# Mutating a nanobody against an Xre/MbcA/ParS-like antitoxin domain

The target is a gammaproteobacterial protein containing an antitoxin Xre/MbcA/ParS-like toxin-binding domain; the sequence here may be only one domain of it.

Target sequence: MATSPNDVSLFKTNAVALKLFLHIANEWQLTPVQRRQLFSFLTNQQYEAWMSGELNSEHTDLLILASQLMNIYKQLHQIFADPIQANRWIFKSNSELQGLSGYDLILQKSLVGATDLNSYLASQVN

Starting nanobody (VHH): QVQLVESGGGLVQAGGSLRLSCTASGYTISIDTMAWYRQAPGKERELVAAIVDEVRTGYADSVKGRFTISRDNTKNTVSLQMDSLKPEDTAVYYCNAVYVDTRRLTVTEFWGQGTQVTVSS

Modelled complex:
């Protein structure tokens, strides 16, 4: 029988994820609507609690997506020497992604889209 | 390198109070969260209280209403006021700090060496 994290542990973990996400979101210049749409698997109450630093429930998908966004961000900054180009890439249409931007792929396929985008970008670094 | 130094532990009678303090030194970095964990003999370490974004606090259910975490960011000091202590609170208490490096998108966790709190019946 696995033990569950207590509420304060989740509170701390969710707050760290928020700080990482907000930095990435600011760098990519995501609007509030664009930020909300990435986390459509959260209820409005859960998302608002997270944004205010008060979320203390377990949301594995939130932590996975935040981690994948972090990896996407890092790979873009490895691929592009110019940080402006790295940060703008997420919205650029890409023929190798069937005309989707990276943001559109994540929005359309959620965690699977983020996984696919990470794999795509990893092939571009090597 | 960040070092965390705890103080304020000791022996106290049940119903009594202690105030733990922890200071982060050795840095120029801004610490993002500070927290107190505890570990009783034979048990896993558990998070007791956390302070995030300099103002928001969270507590384990077992200590809500009895323990208060506070932080002085000018000294990188976190404190834990422990009131109405019970024998079940007997443990080594560890200070914890988390630094989020937004330039590298990394998370680094720092731990103190711990301070013993013993609550007698």
């Amino acid at each position: 029988m696995a033990t569950s994290p207590n509420d304060v542990s989740l509170f701390k973990t969710n707050a760290v994820a928020l700080k990482l996400f907000l930095h990435i979101a600011n760098e990519w210049q995501l609007t509030p609507v664009q930020r909300r749409q990435l986390f459509s698997f959260l209820t409005n109450q859960q998302y608002e609690a997270w944004m205010s630093g008060e979320l203390n429930s377990e949301h594995t998908d939130l932590l996975i997506l935040a981690s994948q966004l972090m990896n996407i961000y890092k790979q873009l900054h490895q691929i592009f020497a110019d940080p402006i180009q790295a940060n703008r890439w997420i919205f650029k249409s890409n023929s190798e992604l069937q005309g989707l931007s990276g943001y559109d792929l994540i929005l359309q396929k959620s965690l699977v889209g983020a996984t696919d985008l990470n794999s795509y970008l990893a092939s571009q670094v090597n | 390198q960040v070092q965390l130094v705890e103080s304020g532990g000791g022996l106290v009678q049940a119903g009594g109070s202690l105030r733990l303090s922890c200071t982060a030194s050795g840095y120029t970095i801004s610490i993002d969260t500070m927290a107190w964990y505890r570990q009783a003999p034979g048990k896993e370490r558990e998070l007791v209280a956390a302070i995030v974004d300099e103002v928001r606090t969270g507590y384990a259910d077992s200590v809500k209403g009895r323990f208060t975490i506070s932080r002085d960011n000018t000294k990188n000091t976190v404190s834990l006021q422990m009131d109405s202590l019970k024998p079940e609170d007997t443990a080594v208490y560890y200070c914890n700090a988390v630094y989020v490096d937004t330039r590298r998108l990394t998370v680094t966790e720092f731990w103190g060496q711990g301070t013993q709190v013993t609550v007698s019946s």

The site is mostly helical. It runs along the target's N-terminal region from Pro5 to Ile24 and takes in Met70, Tyr73 and Lys74, along with Met51, Ser52 and the loop after them. Every structure and binding effect described here is computed, not measured. Mutations are always in the nanobody, numbered sequentially rather than by an antibody scheme.

## 1. p.Val100Ile

The predicted affinity of p.Val100Ile improves on the starting design. In CDR3, valine lies against target Lys19 and Leu20, and isoleucine also reaches Val16. The extra carbon plausibly fills out a hydrophobic patch while keeping the branched shape. This variant becomes the running best.

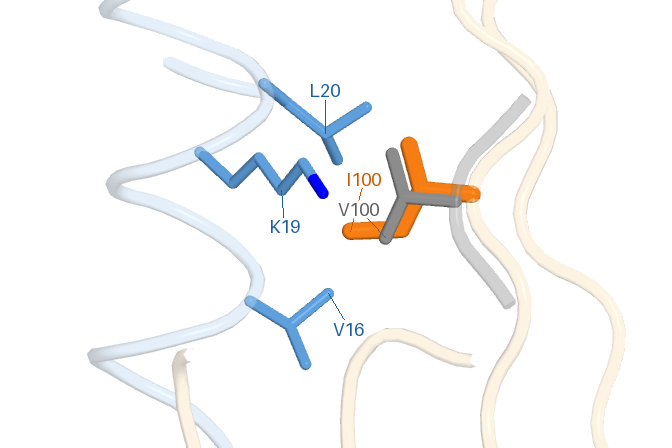
Here p.Val100Ile is shown with the old side chain gray, the new one orange, and target Val16, Lys19 and Leu20 blue. The close-ups each come from a single predicted structure, whose polar contacts are dashed; the discussion ignores those that don't recur across predictions.

## 2. p.Ser30Gly and p.Gly58Tyr

Against the running best, p.Ser30Gly with p.Gly58Tyr comes out worse in prediction. CDR1 position 30 has no steady contact either way. In CDR2, glycine only grazes target Val8 and Phe11, whereas tyrosine packs against them and hydrogen-bonds to the target's Gly53 backbone. However, binder Val52 loses Phe11 and binder Ile100 loses Val16 and Leu20, which may outweigh the gains.

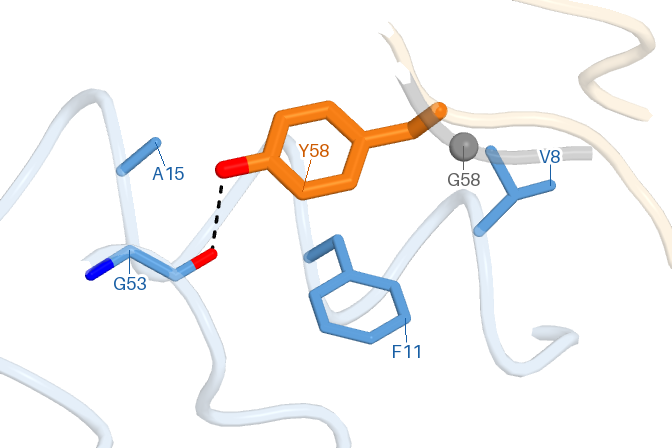
The p.Gly58Tyr site is drawn with target Val8, Phe11, Ala15 and Gly53.

## 3. p.Ile100Arg and p.Thr102Leu

The variant combining p.Ile100Arg and p.Thr102Leu looks, in the model, like a far worse binder than the running best. It cannot be placed reliably, so there are no new contacts to read. Arginine would bring positive charge beside target Lys19 and into a greasy patch, but replacing the threonine that rests on target His23 could also contribute.

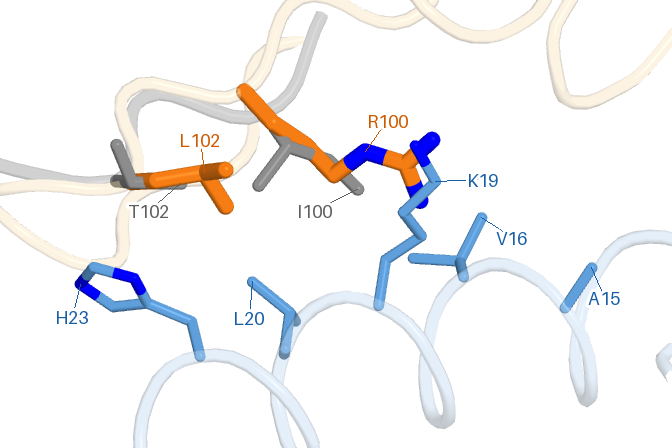
Both p.Ile100Arg and p.Thr102Leu appear with target Ala15, Val16, Lys19, Leu20 and His23.

## 4. p.Gly58Asn and p.Thr102Ser

With p.Gly58Asn and p.Thr102Ser, the nanobody is predicted to bind less strongly. Asparagine settles against target Val8 and Phe11, and serine keeps threonine's packing and backbone hydrogen bond with target His23. A polar amide may suit that nonpolar surface poorly, but the contacts show no clear cause.

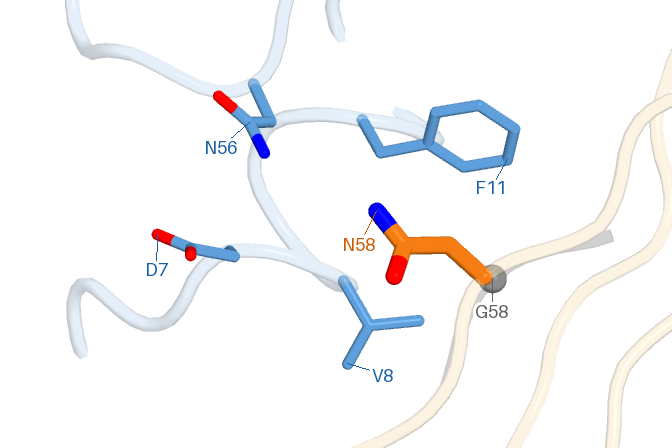
The p.Gly58Asn site is drawn with target Asp7, Val8, Phe11 and Asn56.

## 5. p.Gly58Tyr

For p.Gly58Tyr alone, computed affinity declines from the running best. The ring again meets target Val8 and Phe11 and bonds to the Gly53 backbone, and binder Val52 again loses Phe11. In this pose, tyrosine seems to displace an existing contact. Ile100 stays put, so binder position 100 need not suffer for this mutation to cost something.

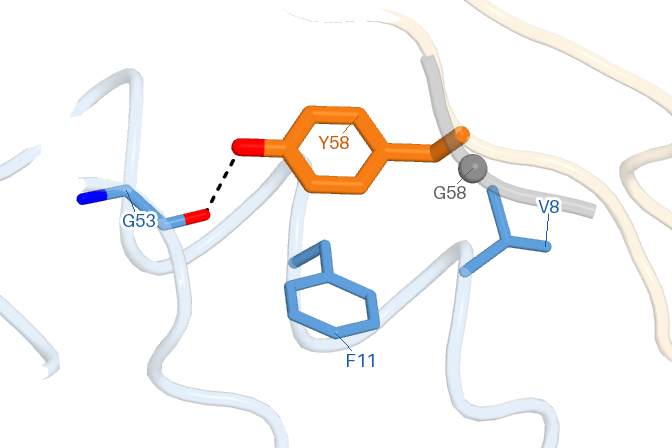
Here p.Gly58Tyr appears beside target Val8, Phe11 and Gly53.

## 6. p.Asp32Gln and p.Ile100Tyr

The pair p.Asp32Gln and p.Ile100Tyr is computed to be far worse than the running best, and no dependable pose emerges. Glutamine gives up the CDR1 aspartate's salt bridge to target Lys19, while tyrosine may be too bulky where isoleucine fits against the helix. The two effects cannot be separated.

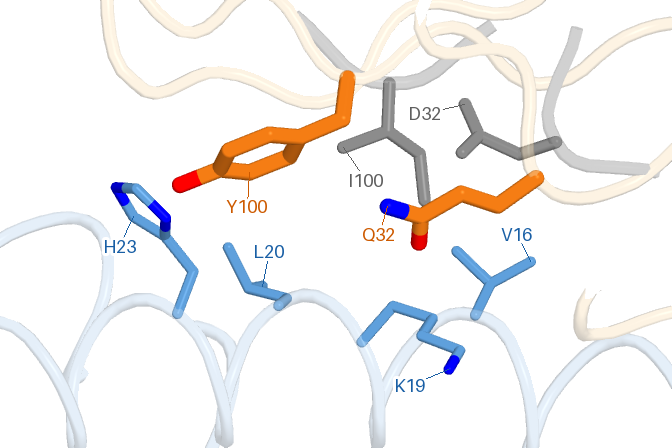
Both p.Ile100Tyr and p.Asp32Gln appear with target Val16, Lys19, Leu20 and His23.

## 7. p.Thr33Ile and p.Leu105Phe

The p.Thr33Ile, p.Leu105Phe variant looks like a better binder in the prediction. In CDR1, threonine only brushes the target, while isoleucine packs against its Lys12. In CDR3, phenylalanine keeps leucine's packing with target His23, Ile24, Met70, Tyr73 and Lys74 and adds Leu20, though the backbone hydrogen bond to Lys74 goes. Both add nonpolar surface, and either could supply the gain. Both are carried forward.

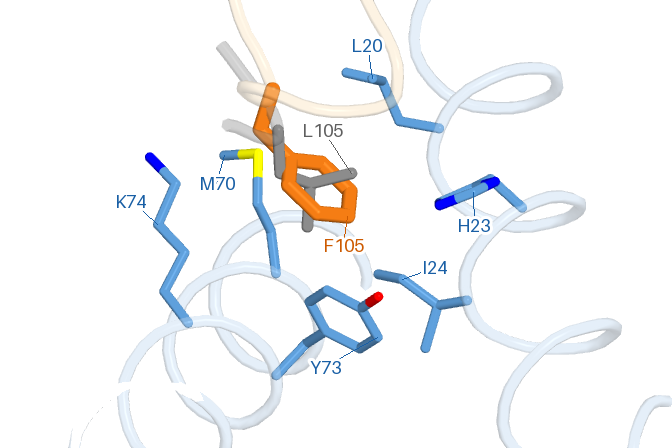
The p.Leu105Phe site is drawn with target Leu20, His23, Ile24, Met70, Tyr73 and Lys74.

## 8. p.Gly58Tyr, p.Thr102Phe and p.Val107Trp

Together, p.Gly58Tyr, p.Thr102Phe and p.Val107Trp are expected to bind more strongly, and the pose shifts. In CDR3, Phe102 loses threonine's hydrogen bond but covers target Leu20 as well as Lys19 and His23. Trp107 lies on target Lys12 and Val16, where valine had little purchase. Large rings suit such a surface, since lysine stems are hydrocarbon too.

Tyr58 now packs against target Phe11 and Glu54 and hydrogen-bonds to Asn56. It may fit this pose better, or simply be carried by its partners. Binder Ile33 moves onto target Ala15 and Lys19, and binder Asp32 trades its Lys19 salt bridge for a backbone hydrogen bond. This is the new running best.

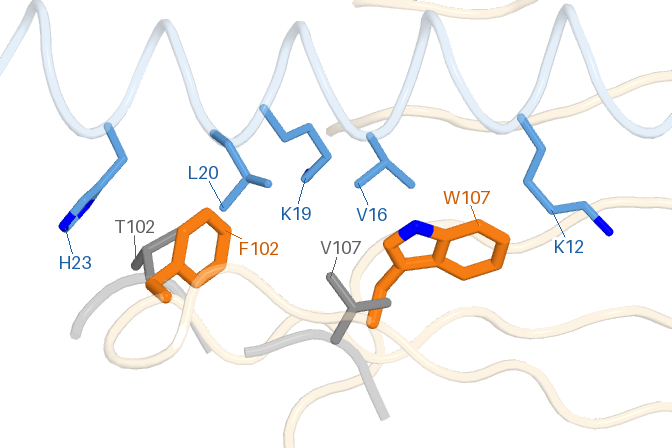
Both p.Thr102Phe and p.Val107Trp appear with target Lys12, Val16, Lys19, Leu20 and His23.

## 9. p.Tyr58Lys and p.Phe102Val

Predicted affinity falls steeply with p.Tyr58Lys and p.Phe102Val. Lysine forms a salt bridge with target Asp7 but loses the Asn56 hydrogen bond, and valine touches the same residues as phenylalanine with less surface. The pose moves, and binder Ile33 leaves target Ala15 and Lys19. The new ion pair apparently cannot make up for the lost packing.

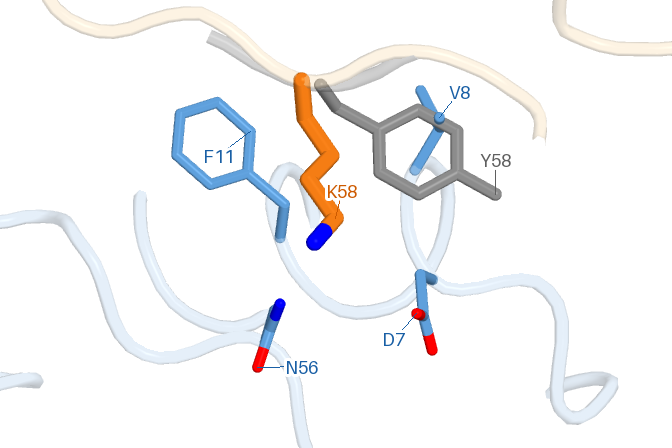
With the old binder laid onto the new pose, p.Tyr58Lys appears beside target Asp7, Val8, Phe11 and Asn56.

## 10. p.Ile33Val, p.Phe102Leu and p.Arg104Tyr

The combination of p.Ile33Val, p.Phe102Leu and p.Arg104Tyr models as far worse than the running best. Valine gives up isoleucine's packing on target Ala15, Val16 and Lys19, and leucine retains only His23. CDR3 position 104 merely skims target Lys74 either way. Thinner coverage of the helix is the likeliest explanation.

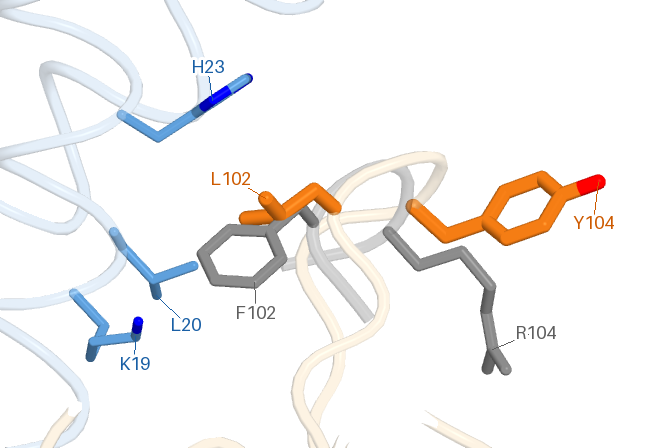
Both p.Phe102Leu and p.Arg104Tyr appear with target Lys19, Leu20 and His23.

## 11. p.Glu54Asp and p.Val98Ile

The p.Glu54Asp, p.Val98Ile variant looks neither better nor worse in predicted binding. CDR2 position 54 makes no lasting contact with either acid. In CDR3, isoleucine adds target Val16 to valine's contact with Lys12, perhaps redundantly, since binder Ile100 and Trp107 already cover Val16. The running best stands.

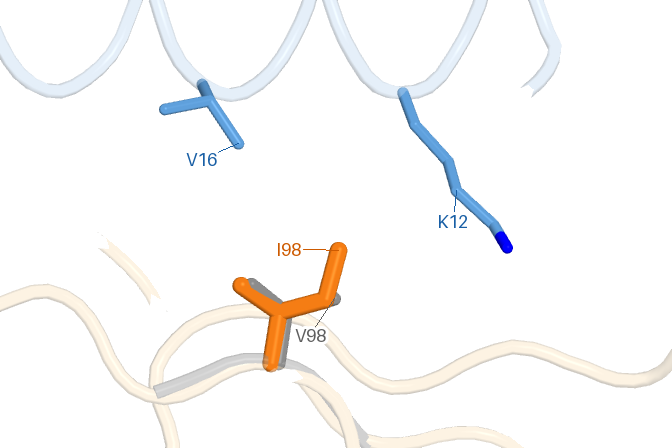
The p.Val98Ile site is drawn with target Lys12 and Val16.

## 12. p.Asp32Thr

The p.Asp32Thr variant is expected to bind about as strongly as the running best. Threonine still packs against target Lys19, without the backbone hydrogen bond. Binder Asp53 picks up a salt bridge to that lysine and may compensate. Aspartate at 32 seems dispensable here, though the mutation is not kept.

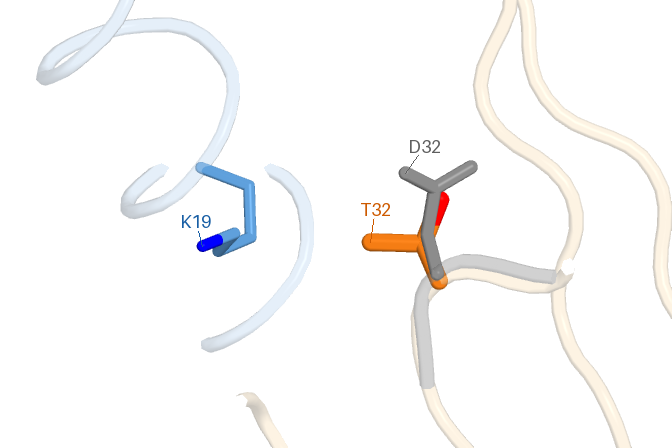
Here p.Asp32Thr appears beside target Lys19.

## 13. p.Ser30Asn and p.Val98Ile

Computed affinity with p.Ser30Asn and p.Val98Ile shows no real departure from the running best. Position 30 still has no steady partner, and Ile98 again extends to target Val16 without evident benefit. Neither is carried forward.

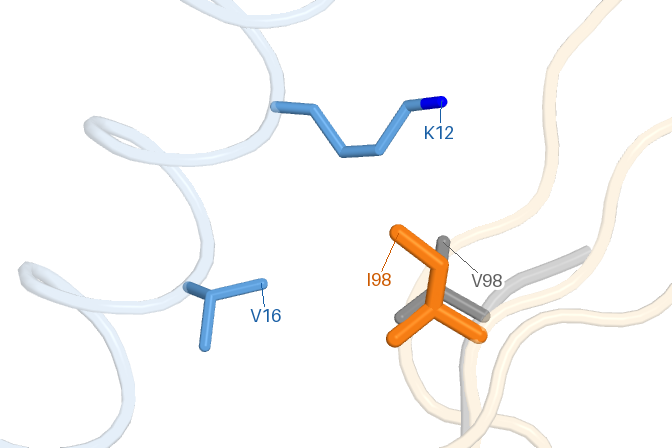
Again p.Val98Ile is drawn with target Lys12 and Val16.

## 14. p.Arg56Leu, p.Phe105His and p.Trp107Tyr

The set p.Arg56Leu, p.Phe105His and p.Trp107Tyr is predicted to be far worse, and its placement is uncertain. Leucine cannot reproduce the CDR2 arginine's hydrogen bond to the target's Met51 backbone. Histidine is more polar than the hydrophobic pocket around target Ile24 and Met70 probably prefers, and tyrosine offers less surface than tryptophan. Any of these could be responsible.

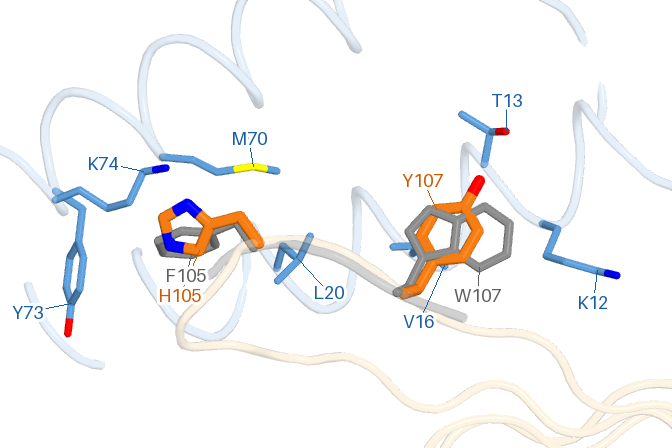
With the variant laid onto the earlier pose, p.Phe105His and p.Trp107Tyr appear beside target Lys12, Thr13, Val16, Leu20, Met70, Tyr73 and Lys74.

## 15. p.Ile33Trp, p.Tyr58Val and p.Phe105Ala

Modelled with p.Ile33Trp, p.Tyr58Val and p.Phe105Ala, the nanobody looks like a much poorer binder. Tryptophan lies on target Phe11, Lys12 and Ala15, abandoning Val16 and Lys19. Valine keeps only Phe11, and alanine loses Leu20, Ile24 and Tyr73. A largely emptied pocket is a plausible cause, though not an isolated one.

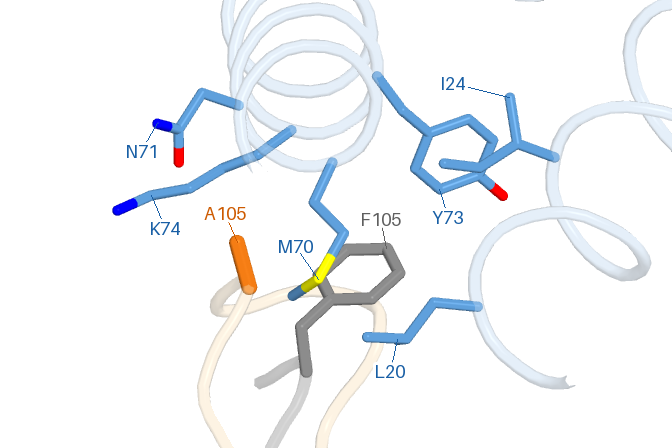
The p.Phe105Ala site is drawn with target Leu20, Ile24, Met70, Asn71, Tyr73 and Lys74.

## 16. p.Asp53Ile

The p.Asp53Ile variant is predicted to bind much less strongly. This CDR2 position hardly touches target Lys19 before or after, so its own contacts do not explain the drop. The pose shifts, and binder Asp32 and Val52 lose their backbone hydrogen bonds to Lys19. The aspartate may support the loop's shape or supply useful negative charge nearby.

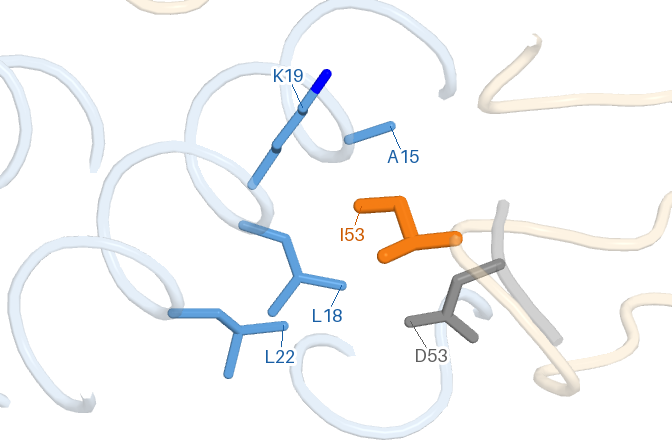
Here p.Asp53Ile appears beside target Ala15, Leu18, Lys19 and Leu22.

## 17. p.Arg56Ser and p.Glu109Lys

With p.Arg56Ser and p.Glu109Lys, predicted affinity declines sharply. Serine lets go of target Met51, Ser52 and Gly53 and rests on Ala15. In CDR3, the charge reversal breaks the salt bridge with target Lys12, and the new lysine pairs with target Asp7 in a shifted pose. Two polar anchors seem to have gone at once.

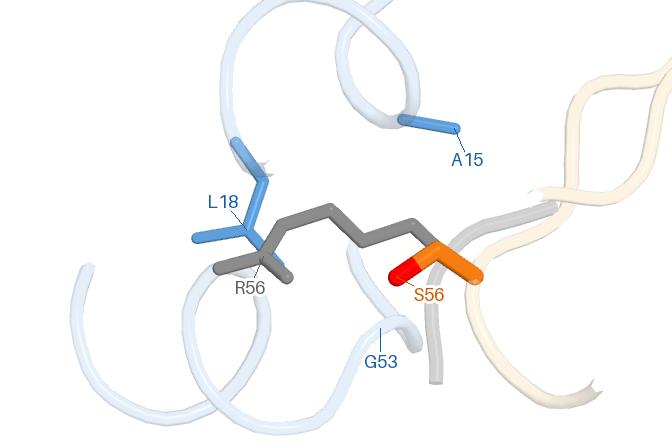
With the old binder laid onto the new pose, p.Arg56Ser appears beside target Ala15, Leu18 and Gly53.

## The best design and what the target favors

Variant 8 is the best overall, carrying p.Thr33Ile, p.Gly58Tyr, p.Val100Ile, p.Thr102Phe, p.Leu105Phe and p.Val107Trp. It is predicted to bind far better than the starting design, through a confidently modelled interface.

Final sequence: QVQLVESGGGLVQAGGSLRLSCTASGYTISIDIMAWYRQAPGKERELVAAIVDEVRTYYADSVKGRFTISRDNTKNTVSLQMDSLKPEDTAVYYCNAVYIDFRRFTWTEFWGQGTQVTVSS

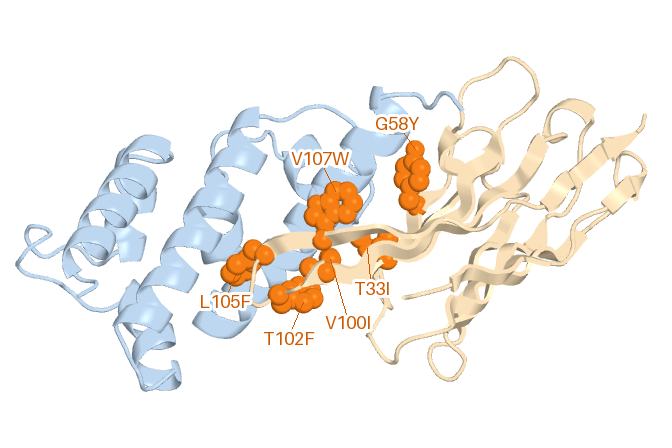
The final complex shows the target in pale blue, the binder in pale orange, and side chains differing from the start as orange spheres.

The predictions favor broad hydrophobic coverage of the target helix from Lys12 to His23, with isoleucine at binder positions 33 and 100 and large aromatics at 102 and 107. They also favor binder Phe105 in the pocket formed by target Leu20, Ile24, Met70, Tyr73 and Lys74. Only Ile100 shows its benefit in isolation. Binder Tyr58 is accommodated at target Phe11 in the shifted pose, but costs predicted affinity when added alone to the earlier one.

Among the binder's polar residues, the predictions favor keeping Asp53 and, less certainly, Arg56 against the target's Met51 backbone and Glu109 paired with target Lys12. Binder positions 30, 54 and 98 tolerate the modest changes tried, and 32 accepts threonine. Avoid smaller or more polar replacements for the aromatics, arginine or tyrosine at 100, and trading established packing for a salt bridge to target Asp7.